# Interface mutations in a minibinder against a DUF1934 protein

The target is the DUF1934 domain-containing protein from Bacillus aquiflavi.

Target sequence: MSNRSAEQMPVKIKIKTTIWNEEGKNTAEFITFGKYIKKENTAFLQYDEVQEQGKINTIVKLSNNKLFIMRSGAVKMKLLFRQDKQLSGLYDTPYGKLTMTTLTKRLDYFHDMQKSVGNIELLYDLNVQGSRAGTYHLLITYTEVLK

Starting binder sequence: MSGLSKAEIKKFLDDMSKYYPYYSEKIKNMSDEETKKLFEKILKEEDDVSPNFKMAIRIVLNFGPFHYKFTFQLLYKVVKKMASE

Predicted complex (target, then binder):
């Protein structure tokens, strides 16, 4: 059971996200392809999104009841999540840095070694510069892609 | 935004305010995908909107792959609050 064979595997990733705020409710989903990387007690999901103005790289890091999301492109976003904790994040733009605050209501994840599938569930409130953005539900499901 | 002066924030707000009412109404009944395509068209075709408004659109598109209408509304609210502080 060495870490070598599971160090990096290609995955199909399905992301479903819902926002609730005073303006209403919106649900969206998309499928992408990326990598699952396991190093001891830390797991990473990594994927790219191609937009007309450039590429956005996303890294999701999972470790010991903490989840970190970094998105890098024309702007850089860093968010940290921990069950029942209010934590600070950052949205770094050419016009300055916007302070974000997450209050995590649910953070669950697991990985099925035999089926090579996993999921991450995140429910949180988001504020940006002290203004409420809404409540977000994020469900990420990934499955190994066989060549 | 910690990197901008109060004058720069107010200028950003002024530039957004020139276009926000029109586009806010235009996207009101659009889907996420329709909104994304309109915003990408604005960036690509250089519709003579200000550079600050194009940057606002870029911020919205890069915030996440979804909820563009909500994010557009949020950004305007945030910039208004920052300009009033």
């Amino acid at each position: 059971m060495s870490n070598r064979s599971a160090e990096q595997m290609p995955v199909k990733i399905k992301i479903k996200t819902t926002i609730w705020n005073e303006e209403g409710k919106n649900t969206a989903e998309f499928i992408t392809f990326g990598k699952y990387i396991k190093k001891e007690n830390t797991a990473f999901l990594q994927y790219d999104e191609v937009q007309e103005q450039g590429k956005i790289n996303t890294i999701v890091k999972l470790s010991n009841n903490k989840l970190f999301i970094m998105r890098s492109g024309a702007v850089k976003m860093k968010l940290l999540f921990r069950q029942d904790k209010q934590l600070s994040g950052l949205y770094d733009t050419p016009y300055g840095k916007l302070t974000m605050t997450t209050l995590t209501k649910r953070l669950d994840y697991f990985h099925d070694m035999q089926k090579s599938v996993g999921n991450i569930e995140l429910l949180y409130d988001l504020n940006v510069q002290g203004s409420r953005a809404g409540t977000y539900h994020l469900l990420i499901t990934y499955t190994e892609v066989l060549k | 935004m910690s990197g901008l002066s109060k004058a720069e924030i107010k200028k950003f707000l002024d530039d957004m305010s020139k276009y926000y009412p029109y586009y806010s109404e235009k996207i009101k009944n659009m889907s996420d995908e329709e909104t994304k395509k309109l915003f990408e068209k604005i960036l690509k075709e250089e519709d003579d909107v200000s550079p600050n408004f194009k940057m606002a659109i870029r911020i919205v598109l890069n915030f996440g792959p979804f909820h563009y209408k909500f994010t557009f509304q949020l950004l305007y609210k945030v910039v208004k609050k920052m300009a009033s502080e």

All structures and binding effects described here are computed rather than measured, and may be mistaken.

## Binder helices 3 and 4 and their connecting loop

When F70Q is introduced into the binder, predicted affinity for the target rises. Phe70, in helix 4, lies against target Ile19, Asn21, Glu23, Gly24 and Asn26, whereas glutamine keeps only Ile19 and Asn26. An amide may suit this largely polar patch, but the gain could also arise elsewhere, as binder Lys44 forms a salt bridge with target Glu52 and binder Pro65 meets target Glu49. This variant becomes the current lead.

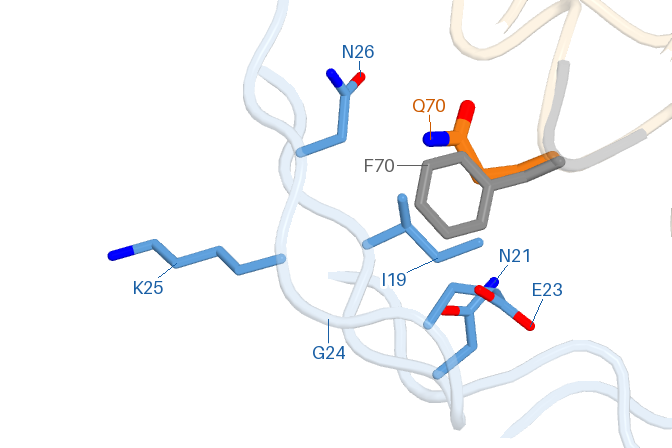
F70Q near target Ile19, Asn21, Glu23 and Asn26, with the old side chain in gray, the new one in orange and target residues in blue. Only one of the repeated predictions is pictured each time, with dashes for its possible hydrogen bonds; the text goes by what most predictions agree on, which may be fewer bonds.

Judged against the current lead, M55L confers diminished predicted binding. Both side chains rest on target Pro94 and Tyr95 from helix 3, so the local contacts do not explain the decline, although binder Pro65 loses target Glu49. Met55 is retained.

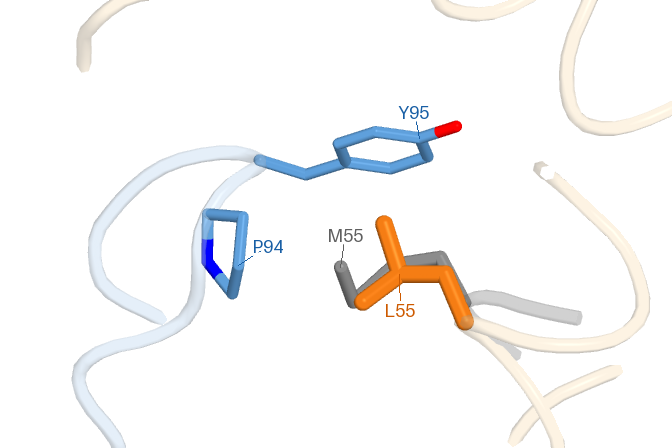
M55L beside target Pro94 and Tyr95.

The G64Q+P65G+F66G variant is expected to bind less tightly than the current lead. In the loop between helices 3 and 4, Gln64 gains contact with target Met77 and Tyr136. The glycines, however, give up the packing of Pro65 on target Phe30 and Glu49 and of Phe66 on target Ile15, Thr17 and Phe30. Binder His67 also loses a hydrogen bond to target Thr17. Lost nonpolar surface and a more flexible loop probably outweigh the new contacts.

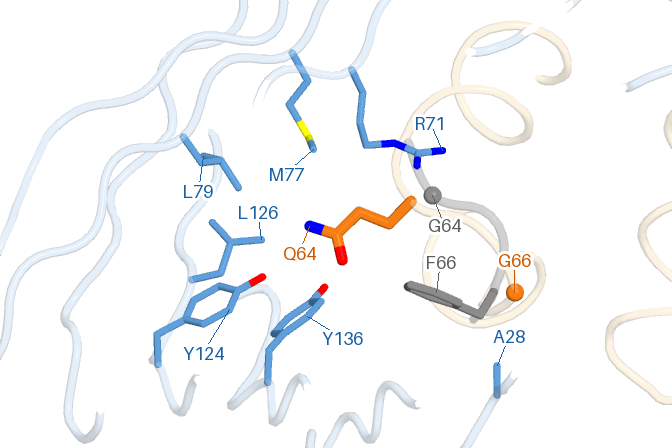
F66G and G64Q with target Ala28, Arg71, Met77 and Tyr136.

For the F63Y variant, the modelled interface binds far worse. Phe63, at the end of helix 3, sits among target Met77, Tyr91, Met100 and Leu126. Tyrosine adds a backbone hydrogen bond to target Arg71 but loses Leu126. This mostly hydrophobic pocket may accommodate the hydroxyl poorly, since burying a polar group strips it of water.

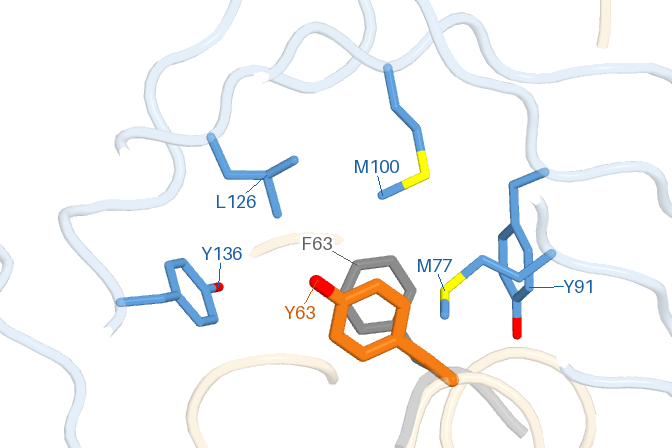
F63Y among target Met77, Tyr91, Met100 and Leu126.

The prediction for L61M+L74V+M82I is that binding deteriorates. Binder position 61 stays at the fringe of the interface. In helix 4, the shorter Val74 keeps target Ala133 but no longer reaches Val128, and Ile82 contacts target Gln129 in place of Leu98. Reduced hydrophobic packing is a plausible cause, though the mutations cannot be judged separately.

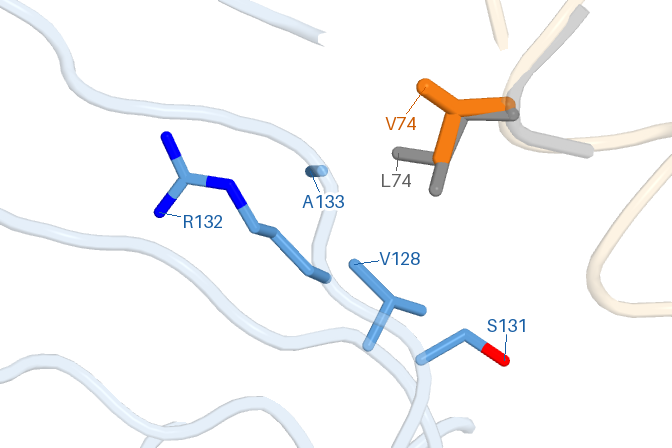
L74V near target Val128 and Ala133.

## Polar contacts along the binder helices

With P51S+K77R+M82H in the binder, computed affinity falls sharply. Position 51 only grazes target Tyr95 in either form. Arg77 preserves the hydrogen bond to the backbone of target Arg132 but lacks the lysine's salt bridge with target Glu22. His82 trades packing on target Leu98 for packing and a hydrogen bond with Gln129. These changes, along with reduced packing by binder Pro65 and Phe66, may all contribute.

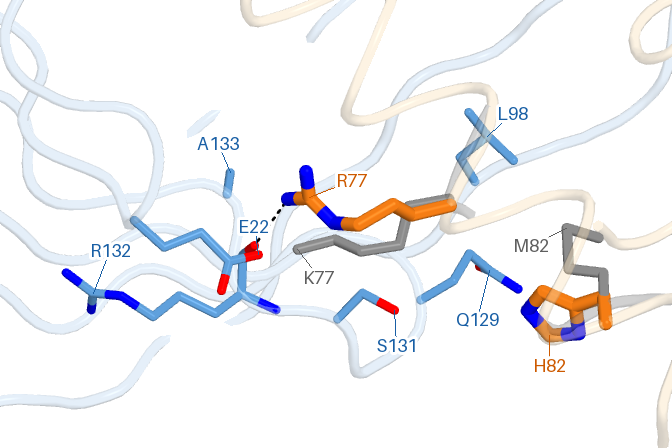
K77R and M82H with target Glu22, Leu98, Gln129 and Arg132.

Relative to the current lead, D32L+E40V+K81N is predicted to weaken binding. The helix 2 changes look favorable, as Leu32 reaches target Phe30 and Val40 removes a negative charge beside target Glu52. However, Asn81 bonds to target Ser131 instead of the Gln129 and Gly130 backbone. Binder Pro65 also shifts from target Phe30 and Glu49 to Tyr136, and binder His67 loses its hydrogen bond to target Asn26. The rearrangement apparently costs more than it gains.

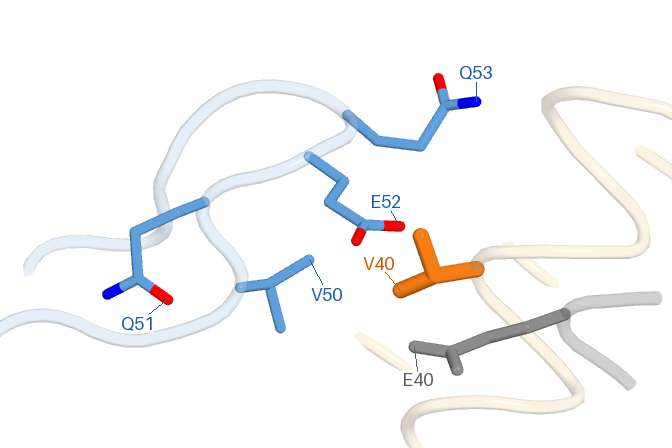
E40V beside target Val50 and Glu52.

## Around target Tyr95 and Asn26

The F12K variant should, by prediction, bind less tightly than the current lead. Lysine still lies against target Tyr95 from helix 1, but a flexible, charged chain is probably a poorer partner for that ring than phenylalanine. Nearby packing also shifts, with binder Ile59 and Leu75 gaining contact with the tyrosine and Met55 losing it.

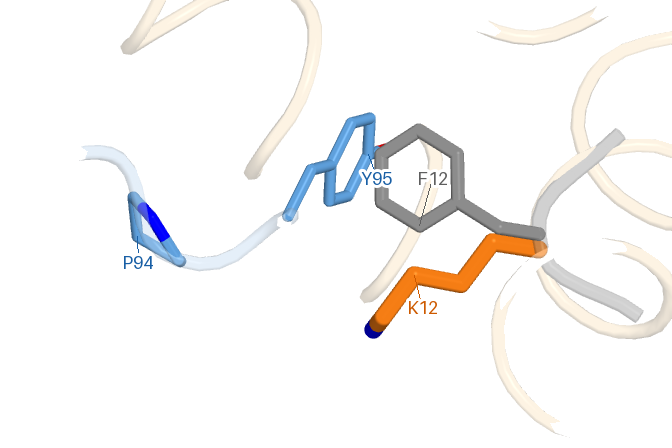
F12K near target Pro94 and Tyr95.

For the R58D variant, the interface is predicted to bind better. Arg58, in helix 3, has no stable partner on the target in the current lead, whereas the shorter aspartate packs against target Tyr95 and forms a hydrogen bond with it. Binder Ile59 joins it on this tyrosine as Leu4 and Phe12 lose contact, and the backbone of binder Asn62 gains a hydrogen bond to target Tyr91. Giving an unengaged position a defined polar contact likely underlies the improvement. R58D is carried forward with F70Q.

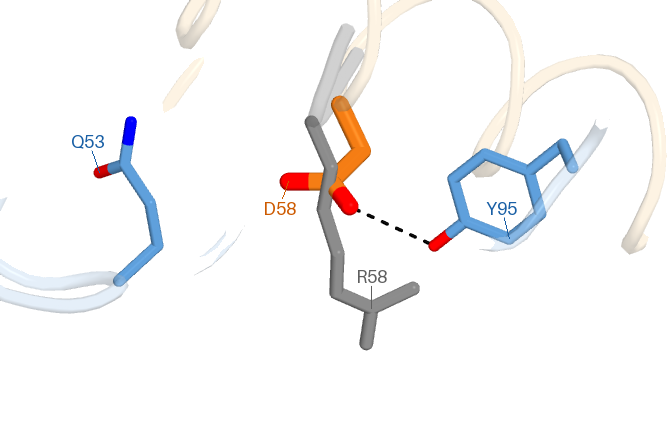
R58D with target Gln53 and Tyr95.

For the reversion Q70F, predicted binding holds about steady. The ring keeps target Ile19 and Asn26 and adds Asn21, Gly24 and Lys25, while binder His67 loses a hydrogen bond to the backbone of target Thr17. These effects may cancel, and the earlier advantage of glutamine seems to depend on the rest of the binder. The current lead keeps Gln70.

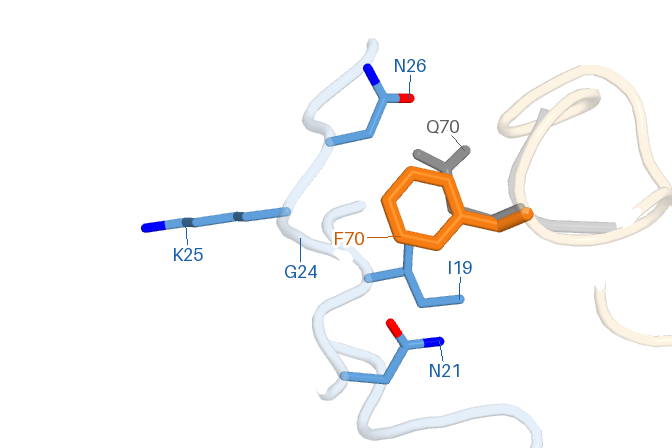
Q70F beside target Ile19, Asn21, Gly24, Lys25 and Asn26.

## Contacts with the target strands

Introducing D32N+G64P+K77R lowers predicted affinity. Asn32 gains packing on target Asn26, and Pro64 on target Arg71 and Met77, but Arg77 again lacks the salt bridge with target Glu22. The backbones of binder Ile59 and Asn62 also lose hydrogen bonds to target Tyr91 and Arg71, respectively. A rigid proline in place of glycine could distort the end of helix 3, although its effect is not isolated.

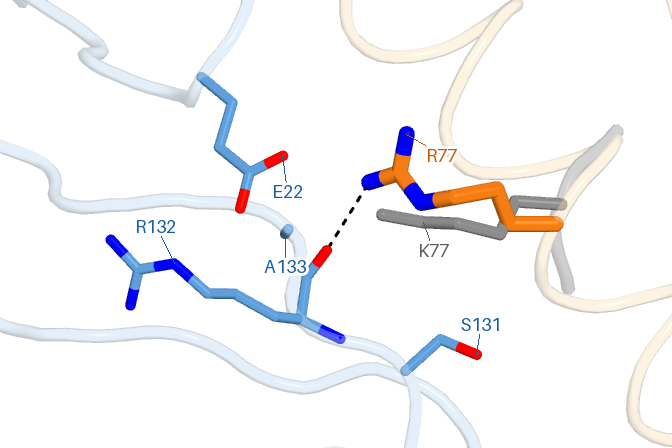
K77R near target Glu22, Ser131 and Arg132.

Compared with the current lead, K36D+N62T+Q70Y confers greatly diminished binding in the prediction. The variant cannot be placed reliably on the target, so its contacts are unknown. In the current lead, Lys36 is peripheral, Gln70 rests on target Ile19 and Asn26, and Asn62 packs against target Ile56 and Val75 while its backbone bonds to Arg71 and Tyr91. A β-branched threonine might disturb that arrangement, but the cause is unresolved.

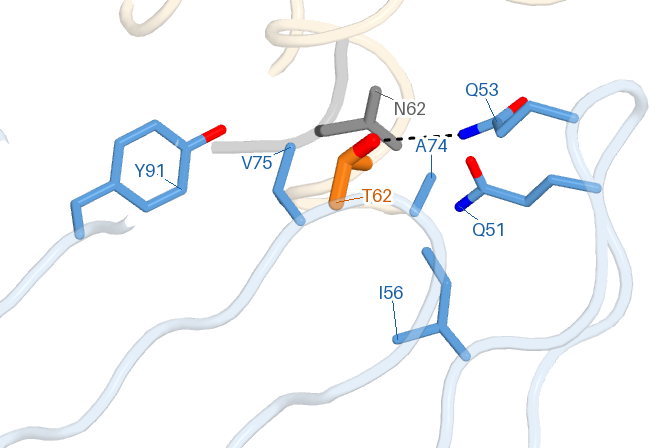
N62T with target Ile56, Val75 and Tyr91.

The V78M variant is expected to bind far less tightly than the current lead. Val78, in helix 4, fits against target Val128 and Gln129, and the methionine variant yields no dependable bound structure. The longer side chain may be too large for the site, though no contacts are available to confirm this.

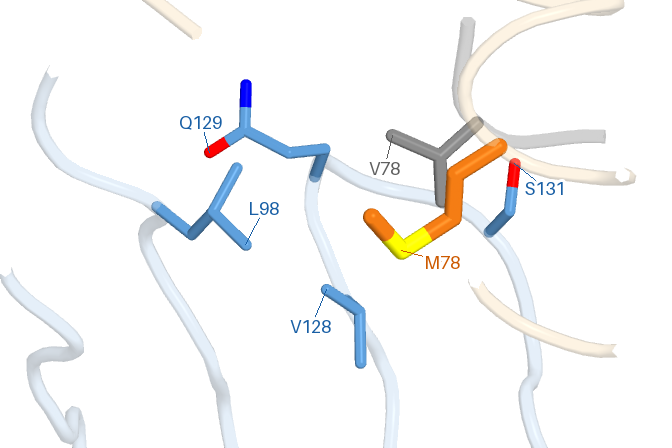
V78M near target Leu98, Val128 and Gln129.

With L74F, the computed interface binds much worse. Phenylalanine retains the leucine's partners, target Val128 and Ala133, and adds Ser131 and Arg132. Farther away, binder Leu61, Asn62 and Pro65 lose target Gln53, Ile56 and Glu49, respectively. The bulky ring may shift the whole binder, gaining local contact at the expense of the overall fit.

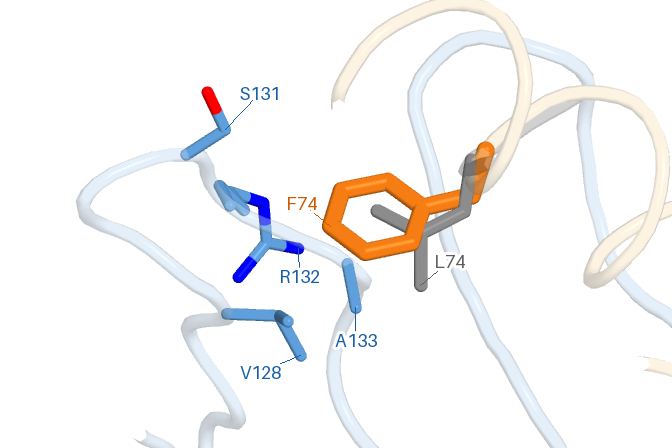
L74F against target Val128, Ser131, Arg132 and Ala133.

The result for F63I is that predicted binding deteriorates severely. Phe63 contacts target Met77, Tyr91, Met100, Leu126 and Val128, and its backbone bonds to target Arg71 and Tyr91. Isoleucine keeps only the packing on Tyr91. Together with F63Y, this suggests that the pocket needs a side chain that is both large and nonpolar.

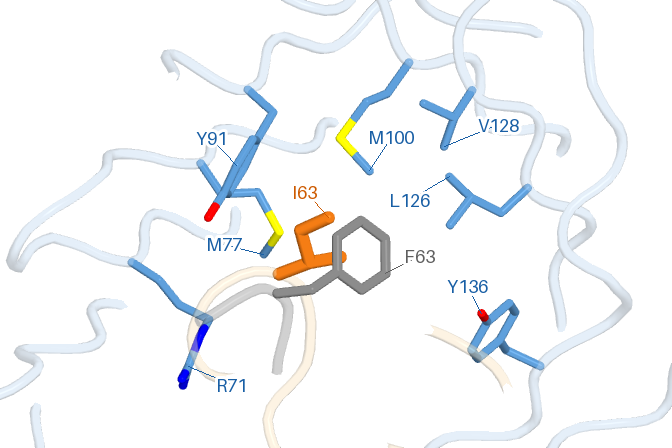
F63I among target Arg71, Met77, Tyr91, Met100, Leu126 and Val128.

## The ends of the binder chain

When K81M is placed in the binder, modelled affinity falls. In the current lead, Lys81 lies against target Gly130 near the end of helix 4, and methionine contacts target Gln129 instead. This small shift does not clearly explain the loss, though lysine may better suit the polar target loop.

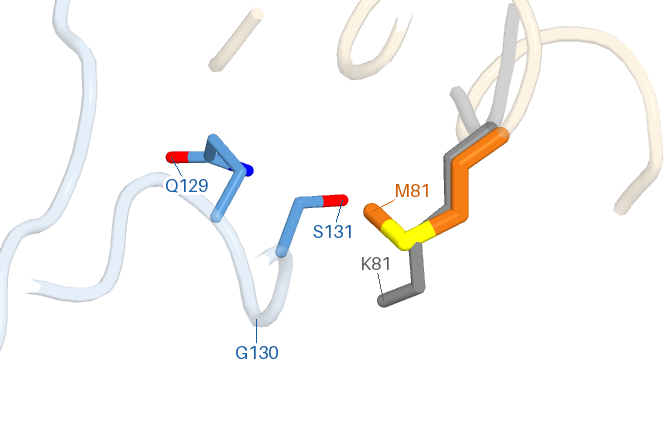
K81M beside target Gln129, Gly130 and Ser131.

Judged against the current lead, M1L+S2D+M55R confers improved predicted binding. Leu1 keeps the contact with target Leu98 and adds a backbone-to-backbone hydrogen bond with target Lys97. Asp2 preserves the serine's backbone bond to that lysine and now packs against it, where opposite charges may help, although no salt bridge is seen. Arg55 rests on target Tyr95 as methionine does, and binder Ile59 gains target Thr93. No single mutation can be credited, and all three are carried forward.

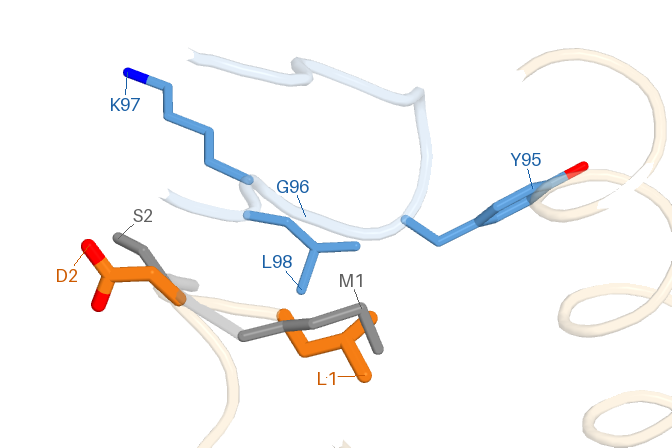
M1L and S2D alongside target Lys97 and Leu98.

## The interface as a whole

The best design is M1L+S2D+M55R+R58D+F70Q. It is predicted to bind far better than the starting binder, and its interface is modelled with confidence.

Final binder sequence: LDGLSKAEIKKFLDDMSKYYPYYSEKIKNMSDEETKKLFEKILKEEDDVSPNFKRAIDIVLNFGPFHYKQTFQLLYKVVKKMASE

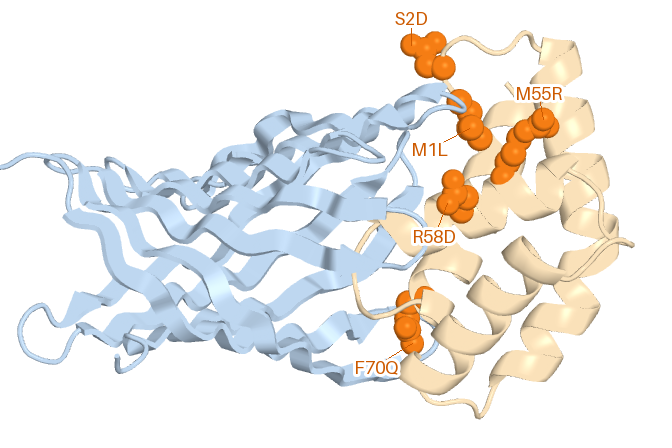
The final complex, with the target in pale blue, the binder in pale orange and side chains that differ from the start as orange spheres.

The predictions favor closely fitted nonpolar side chains at three binder positions: phenylalanine at 63, in the pocket of target Met77, Tyr91, Met100 and Leu126, and leucine at 74 and valine at 78, against target Val128. They also support keeping binder Asn62 and the loop from Gly64 to His67, which supplies packing on target Phe30 and hydrogen bonds to target Thr17 and Asn26, although that evidence comes from combined mutations.

Around this core, the predictions favor aspartate at binder position 58 to bond with target Tyr95, lysine at 81, and an N terminus that pairs with the backbone of target Lys97, with binder Leu1, Asp2 and Arg55 supported only as a set. Position 70 accepts glutamine or phenylalanine once Asp58 is present. Lysine is the safer choice at 77, even though its salt bridge is absent from the final model. The changes to avoid are a hydroxyl or a smaller branched side chain at 63, extra bulk at 74 or 78, leucine at 55, lysine at 12, and replacing the loop's packing residues with glycine.